Q: The target is bacterial 2-amino-4-hydroxy-6-hydroxymethyldihydropteridine pyrophosphokinase.

Target sequence: MPLALIGLGSNFGQRYELLCGVVTALQREAVELIACSRVYETQPWEAPDSVPSYLNAVVLVQTELSAEQLWAFCMELEVRFGRQRGVGARLIRSIDMDLLLYEQVILRTEYLCLPHPLMHRRRFVLVPAVEIAGDYRHPLLKRTLRQLLAECPDPGWVRPYGRLFPEESACRSQSGS

Starting minibinder sequence: MEKYKPQGPYSLKELVEKPAEYLGPENRPLVEEFKKLYDKIGGDEAARIILKKFKSEEDKKDFRKLAGLYVFYKLQQQ

Folding the sequences together gives this model.
């Protein structure tokens, strides 16, 4: 079954609960969660006193879905977890989901690029990604994610915030074997 | 156990059929132009042309997602 790496981010509302919710929803049929990074807090590029910090995480999944099917599923989740402030109002996204890598697939369209074109320049992606998939090889740059993090010029700070699915909740889901 | 429930108002099909709900009514003419171009020249080229007409990077980001979903949905109908 193909492996894929998915980036998650939220800077609005119940950020932590949104991350947990979307990862739970992602674990439906055909998508198996292999690993989760910690949740990290990251400083936004704009003034911090007017913009909340991001919570970011990365997950590794295994799936029979094609890259396009998995991408569409992630976009469906963004929509389902979004907000609308009245009838006819524009949908406001509460969470960003980025398909970072799918096996060694290289795909370039105006709406979907694999590998994600900016992942190697973003510490908020690379720090959590290396935690769970540091030996994963970027198919265009021919570097591991660990090497990319070591070479990343991004000065932004990334610090641990907590874990997805507190240990007690994860343990209960496994007890029914 | 996940306690957070999805609150989004749209199905994927509804978004593709009613794009103004996703991008706002001011962008409806551009989305309709994209749909017409799609029928003639395919999704990637149509998206490239229409993206140049958006003014804000936020609108471009949201349109890229809508365009990709539209293409995906249309391909599932074939």
């Amino acid at each position: 079954m193909p492996l894929a790496l998915i980036g998650l981010g939220s800077n609005f509302g119940q950020r932590y609960e949104l991350l947990c919710g979307v990862v739970t929803a992602l674990q439906r049929e055909a998508v198996e969660l292999i690993a989760c990074s910690r949740v990290y807090e990251t400083q936004p590029w704009e003034a911090p006193d007017s913009v909340p910090s991001y919570l970011n995480a990365v997950v590794l999944v295994q799936t029979e879905l094609s890259a396009e099917q998995l991408w569409a599923f992630c976009m469906e989740l963004e929509v389902r977890f979004g907000r609308q402030r009245g009838v006819g109002a524009r949908l406001i996204r509460s969470i960003d989901m980025d398909l970072l890598l799918y096996e060694q697939v290289i795909l370039r369209t105006e709406y979907l690029c694999l590998p994600h074109p900016l992942m190697h320049r973003r510490r908020f992606v690379l720090v959590p990604a290396v935690e769970i998939a540091g030996d994963y090889r970027h198919p265009l740059l021919k570097r591991t994610l660990r090497q990319l993090l070591a070479e990343c010029p991004d000065p932004g700070w990334v610090r641990p915030y907590g874990r997805l699915f507190p240990e007690e909740s994860a343990c209960r889901s496994q007890s029914g074997s | 156990m996940e306690k957070y429930k999805p609150q989004g108002p749209y199905s994927l099909k509804e978004l593709v059929e009613k794009p103004a709900e996703y991008l706002g009514p001011e962008n409806r003419p551009l989305v309709e132009e994209f749909k017409k171009l799609y029928d003639k020249i395919g999704g990637d080229e149509a998206a490239r042309i229409i993206l140049k007409k958006f003014k804000s990077e936020e609108d471009k980001k949201d349109f890229r997602k809508l365009a990709g979903l539209y293409v995906f949905y249309k391909l599932q109908q074939q």

A: All structures and effects on binding here are computed predictions, not measurements.

Q: Ala47, in the binder's third helix, rests against target Glu110 and Tyr111. Is Ala47Tyr favourable or unfavourable for binding?

A: Strongly unfavourable, by prediction. The variant has no reliable docking position, which suggests that the space around the alanine cannot take a large ring.

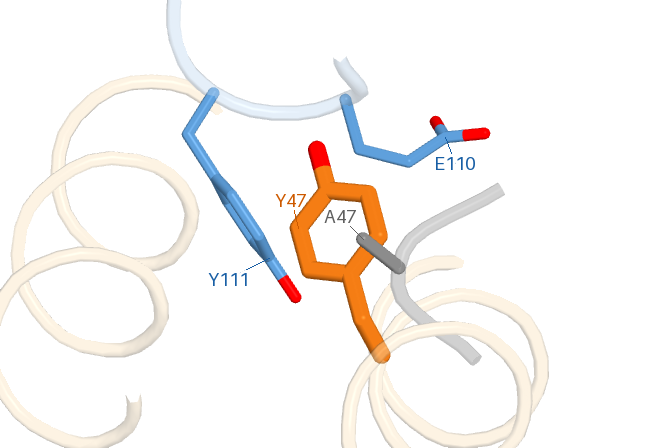
Ala47Tyr beside target Glu110 and Tyr111, with the old side chain gray, the new one orange and target residues blue. Only one of the repeated predictions is pictured each time, with dashes for its possible hydrogen bonds; some don't hold up in repeat predictions, and the text doesn't count them.

Q: Binder loop residue Gln7 grazes target Arg80 and Gly82. Lys61, in the binder's fourth helix, forms a salt bridge with target Asp96 and lies against the like-charged Arg93. Does Gln7Ser/Lys61Gln leave binding increased, decreased or unchanged?

A: Predicted binding is decreased. Ser7 still grazes target Arg80, while Gln61 makes no lasting contact. The lost salt bridge is a plausible cause, though the edits' effects cannot be separated.

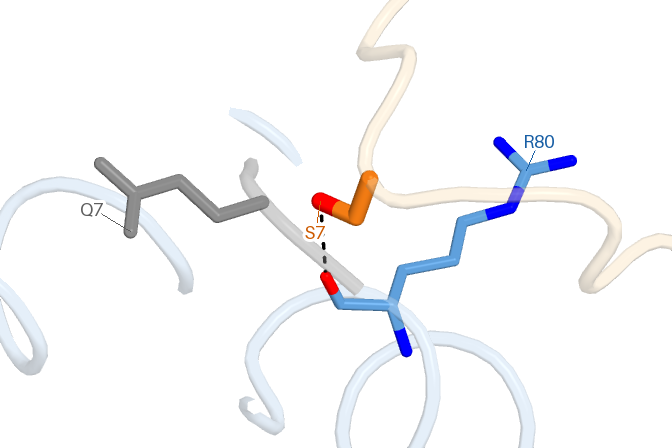
Gln7Ser near target Arg80.

Q: Binder Ala47 meets target Glu110 and Tyr111, and Leu69, in the fourth helix, sits against target Trp71, Ala72 and Met75. True or false: Ala47His/Leu69Phe would impair recognition?

A: True, predicted recognition is severely impaired. No dependable binding arrangement emerges. Both edits add bulk at packed positions, so either could cause crowding.

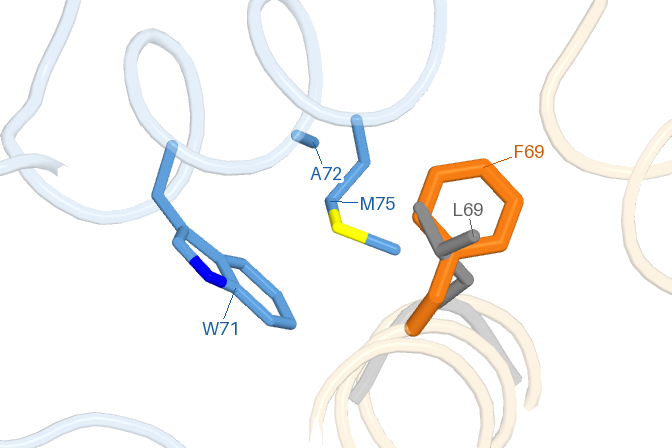
Leu69Phe with target Trp71, Ala72 and Met75.

Q: How does Lys61Tyr affect affinity, given the lysine's contacts with target Asp96 and Arg93?

A: Modelled affinity decreases. The tyrosine lies against target Arg93 but cannot form the salt bridge. Pairing with Asp96 apparently matters more than relieving repulsion from the arginine.

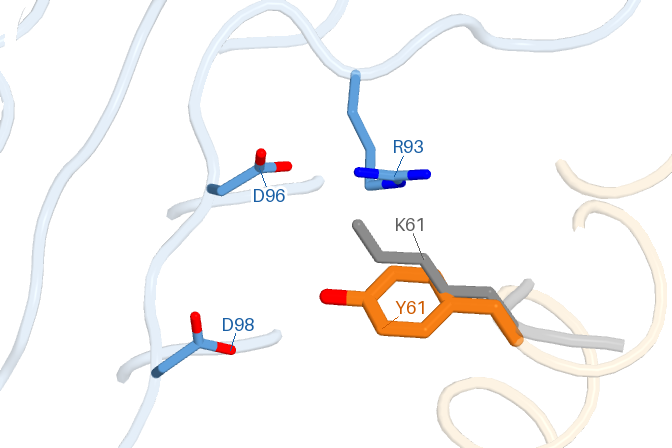
Lys61Tyr with target Arg93, Asp96 and Asp98.

Q: Glu58, in the binder's fourth helix, only brushes target Arg90. Is Glu58Thr favourable or unfavourable?

A: Unfavourable for predicted binding. Threonine brushes the same arginine, so the contacts do not explain it. Losing a negative charge near that positive side chain may contribute.

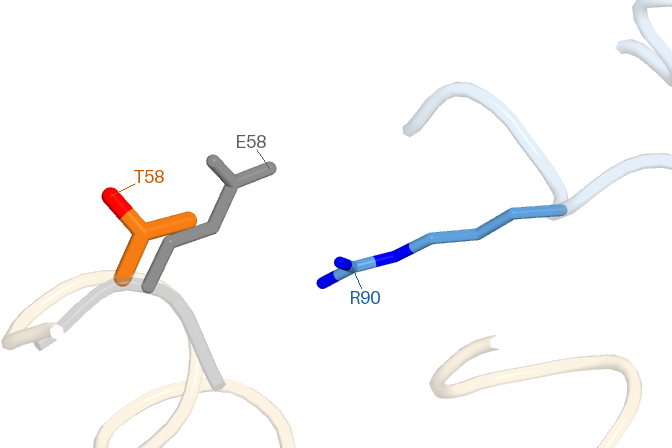
Glu58Thr near target Arg90.

Q: Tyr22, in the binder's first helix, leans on target Val79 and Leu91, while Arg64, in its fourth, hydrogen-bonds to the backbone of target Glu110. How would you classify binding with Tyr22Ile/Arg64Asn?

A: Greatly decreased in the prediction, and the binder cannot be placed with confidence. The shorter side chains may fail to reach their partners, but neither edit can be singled out.

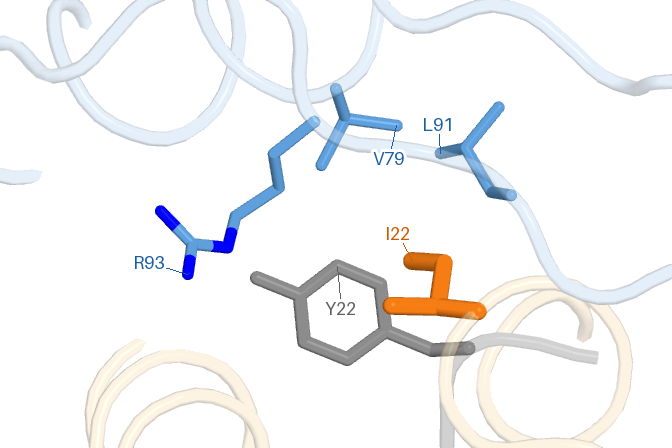
Tyr22Ile with target Val79, Leu91 and Arg93.

Q: Leu51, in the binder's third helix, touches target Glu110. True or false: Leu51Tyr would impair recognition?

A: True, it is expected to suffer badly. Tyr51 finds no stable contact, and binder Ala47 loses target Tyr111, although binder Asp44 gains packing against target Glu110. The bulky ring probably disturbs how this helix sits.

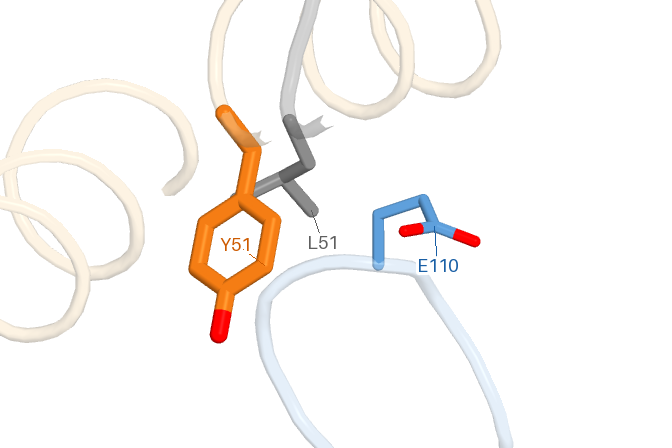
Leu51Tyr near target Glu110.

Q: Leu51Gln/Leu69Arg replaces both the leucine on target Glu110 and the one on target Trp71, Ala72 and Met75. What happens to affinity?

A: Computed affinity falls sharply, with no trustworthy model of the complex. Putting a charge on that hydrophobic patch is probably costly, though the glutamine may share the blame.

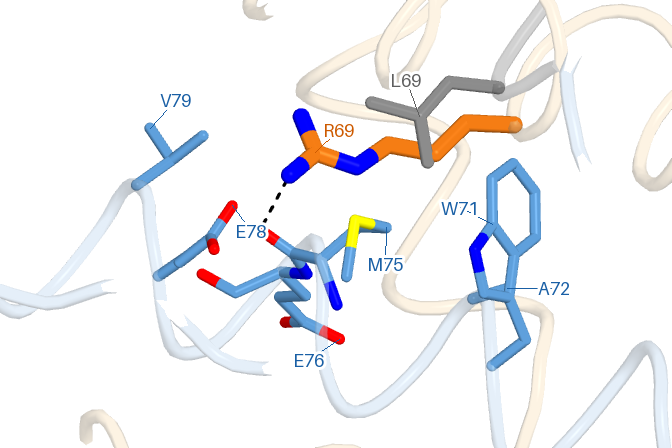
Leu69Arg with target Trp71, Ala72, Met75 and their neighbours.

Q: Gly68, in the binder's fourth helix, makes only glancing contact with target Trp71 and Tyr111. Is Gly68Val favourable or unfavourable?

A: Highly unfavourable, by prediction, leaving the binder's placement uncertain. Having no side chain may be what lets the helix approach those rings, where a branched valine would get in the way.

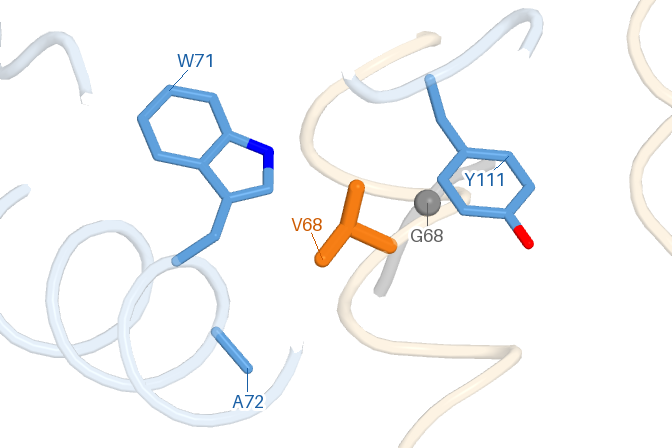
Gly68Val with target Trp71, Ala72 and Tyr111.

Q: Lys61Phe replaces the lysine that contacts target Asp96 and Arg93. Is binding increased, decreased or unchanged?

A: Predicted binding is much decreased. The ring rests on target Arg93, but the salt bridge goes, as does the backbone hydrogen bond between binder Glu21 and target Leu91. Phenylalanine may fare worse than tyrosine because it offers these charged surroundings no polar group.

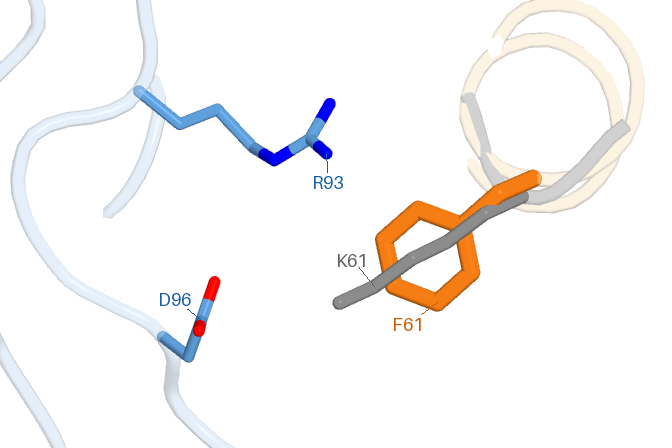
Lys61Phe with target Arg93 and Asp96.

Q: Leu51Met changes the leucine lying against target Glu110. True or false: it would impair recognition?

A: True, modelled recognition is impaired. Methionine keeps that contact, and binder Asp44 and Arg64 gain packing against target Glu110 and Tyr111 respectively, so the contacts leave the decline unexplained.

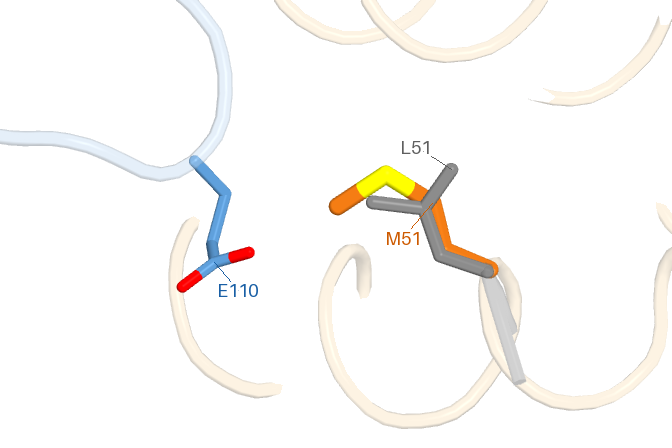
Leu51Met beside target Glu110.

Q: The baseline is still the starting design, with its Tyr22 against target Val79 and Leu91. What does Tyr22Arg do to affinity?

A: Predicted affinity increases, and this variant becomes the baseline. Arg22 forms a salt bridge with target Glu78, makes a backbone hydrogen bond to target Arg90, and lies along target Leu91 and Arg93 despite the latter's like charge. Elsewhere, binder Tyr4 gains target Gln69 and Glu76, and binder Gln7 gains target Phe73.

Some links disappear: binder Glu21 to the backbone of target Leu91, binder Ala47 to target Tyr111, and binder Asp62 to target Arg90. The new charge pair and loop contacts seem to outweigh them.

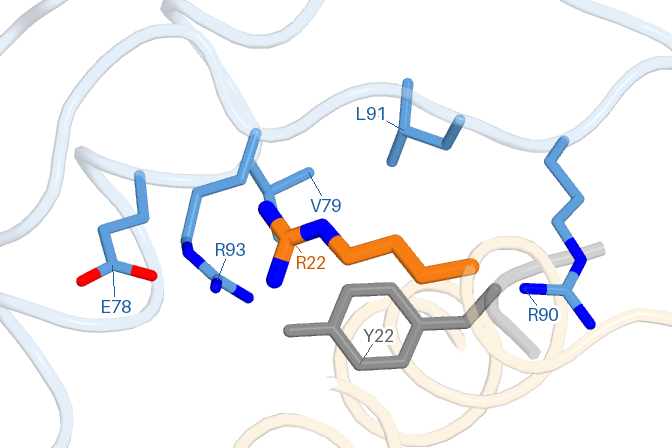
Tyr22Arg with target Glu78, Val79, Arg90, Leu91 and Arg93.

Q: Lys13, in the binder's first helix, has no regular target partner. Asp44, in its third, touches target Thr109 and hydrogen-bonds to the backbone of the like-charged Glu110. Is Lys13Glu/Asp44Glu favourable or unfavourable?

A: Favourable in the prediction, so both edits join the baseline. Glu44 keeps those interactions and adds packing against target Glu110, while binder Ala47 regains target Tyr111. Glu13 has no steady partner either. The longer reach at position 44 is a plausible reason, but the change in overall charge could also matter.

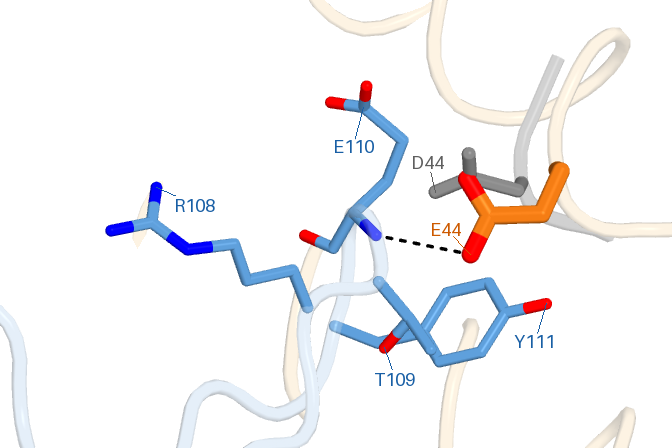
Asp44Glu with target Arg108, Thr109, Glu110 and Tyr111.

Q: Binder Gln7 now rests on target Arg28 and Phe73, and its backbone hydrogen-bonds to target Glu76. How would you classify binding with Gln7Phe?

A: Essentially unchanged as modelled, so the baseline keeps glutamine. Phenylalanine makes the same contacts, though binder Ala47 loses target Tyr111. A bond made through the backbone may help this position tolerate a different side chain.

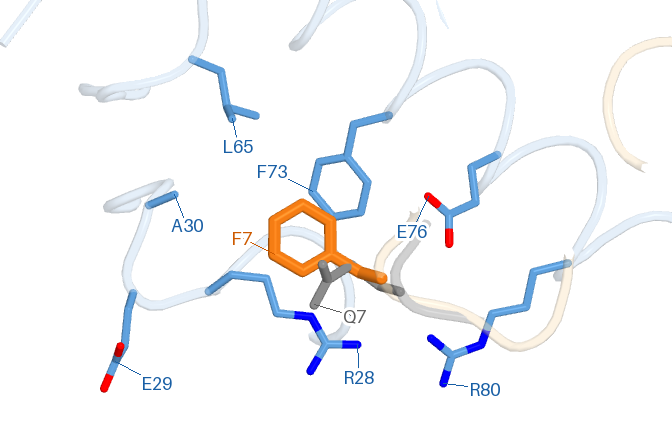
Gln7Phe with target Arg28, Phe73, Glu76 and their neighbours.

Q: Pro19, in the binder's first helix, makes no consistent contact with the target. True or false: Pro19His would impair recognition?

A: False; recognition is predicted to improve, and the edit enters the baseline. His19 nestles against target Met75 and Val79 and hydrogen-bonds to the Met75 backbone. Binder Glu21 also gains a hydrogen bond to target Gln84, and binder Lys65 gains packing against target Glu78. Histidine probably suits this spot because its ring offers both a flat surface and a hydrogen-bond donor.

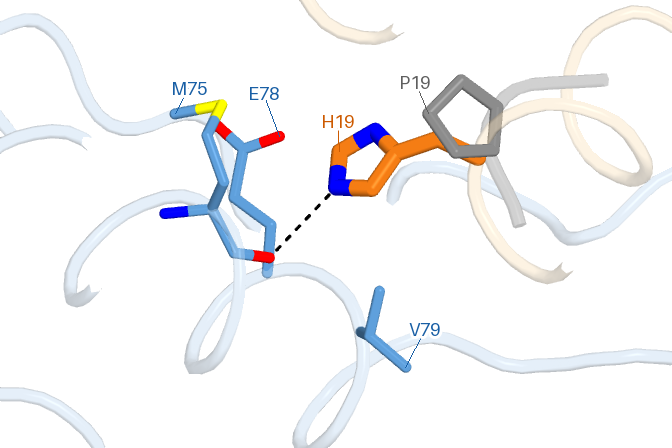
Pro19His with target Met75, Glu78 and Val79.

Q: Tyr4, in the binder's opening loop, lies against target Leu65, Gln69 and Phe73 and hydrogen-bonds to target Glu76. What is the effect of Tyr4Arg on affinity?

A: Expected affinity decreases, so tyrosine stays. Arg4 holds no stable contact, and binder Gln7 loses target Phe73 and Glu76, although binder Tyr10 picks up target Arg80. The ring at position 4 appears to anchor the loop.

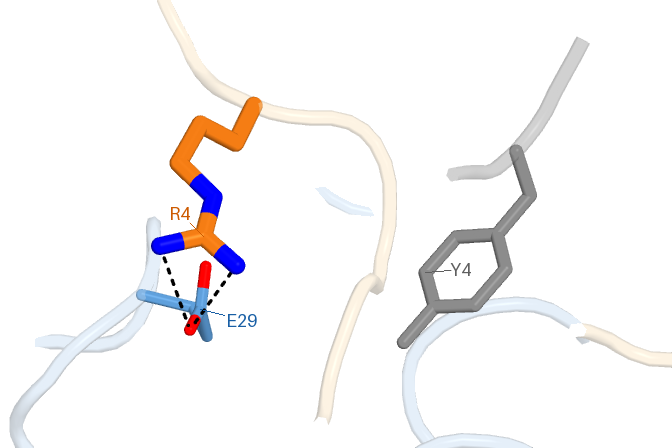
Tyr4Arg near target Glu29, with the old binder laid onto the new pose.

Q: Which design is best overall?

A: The one carrying Lys13Glu/Pro19His/Tyr22Arg/Asp44Glu. It is predicted to bind far better than the start, with a confidently modelled interface.

Final sequence: MEKYKPQGPYSLEELVEKHAERLGPENRPLVEEFKKLYDKIGGEEAARIILKKFKSEEDKKDFRKLAGLYVFYKLQQQ

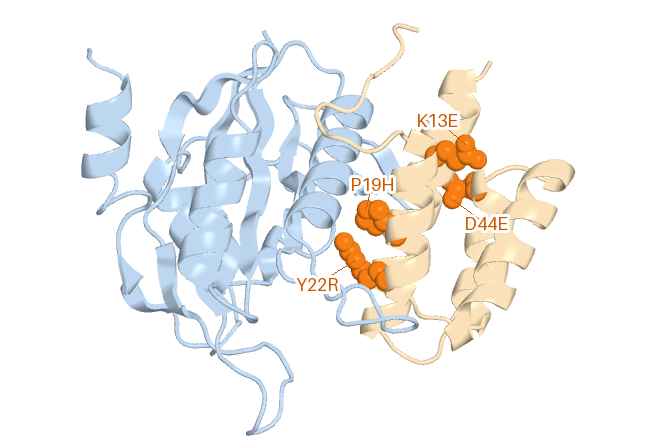
The final complex, with the target pale blue, the binder pale orange and side chains that differ from the start as orange spheres.

Q: What does this target want from a binder?

A: The predictions favour hydrophobic cover along the target helix from Glu68 to Val79, supplied by binder Leu69, Phe72, Leu15 and Tyr10. Binder Tyr4 and His19 add rings that both pack and hydrogen-bond there.

Around that core, they favour complementary charges: binder Arg22, Lys61 and Lys65 facing target Glu78 and Asp96, and acidic residues such as binder Glu58 facing the target's Arg90 and Arg93 patch. Binder Glu44 and Arg64 provide long polar side chains that reach the backbone of target Glu110.

They argue against bulk at binder Ala47 and Gly68, removing the charge at Lys61 or Glu58, and trading Tyr4 for arginine. Leucine is preferred at binder positions 51 and 69, although Leu51 makes no steady contact in the final complex and the evidence for Leu69 comes only from paired edits.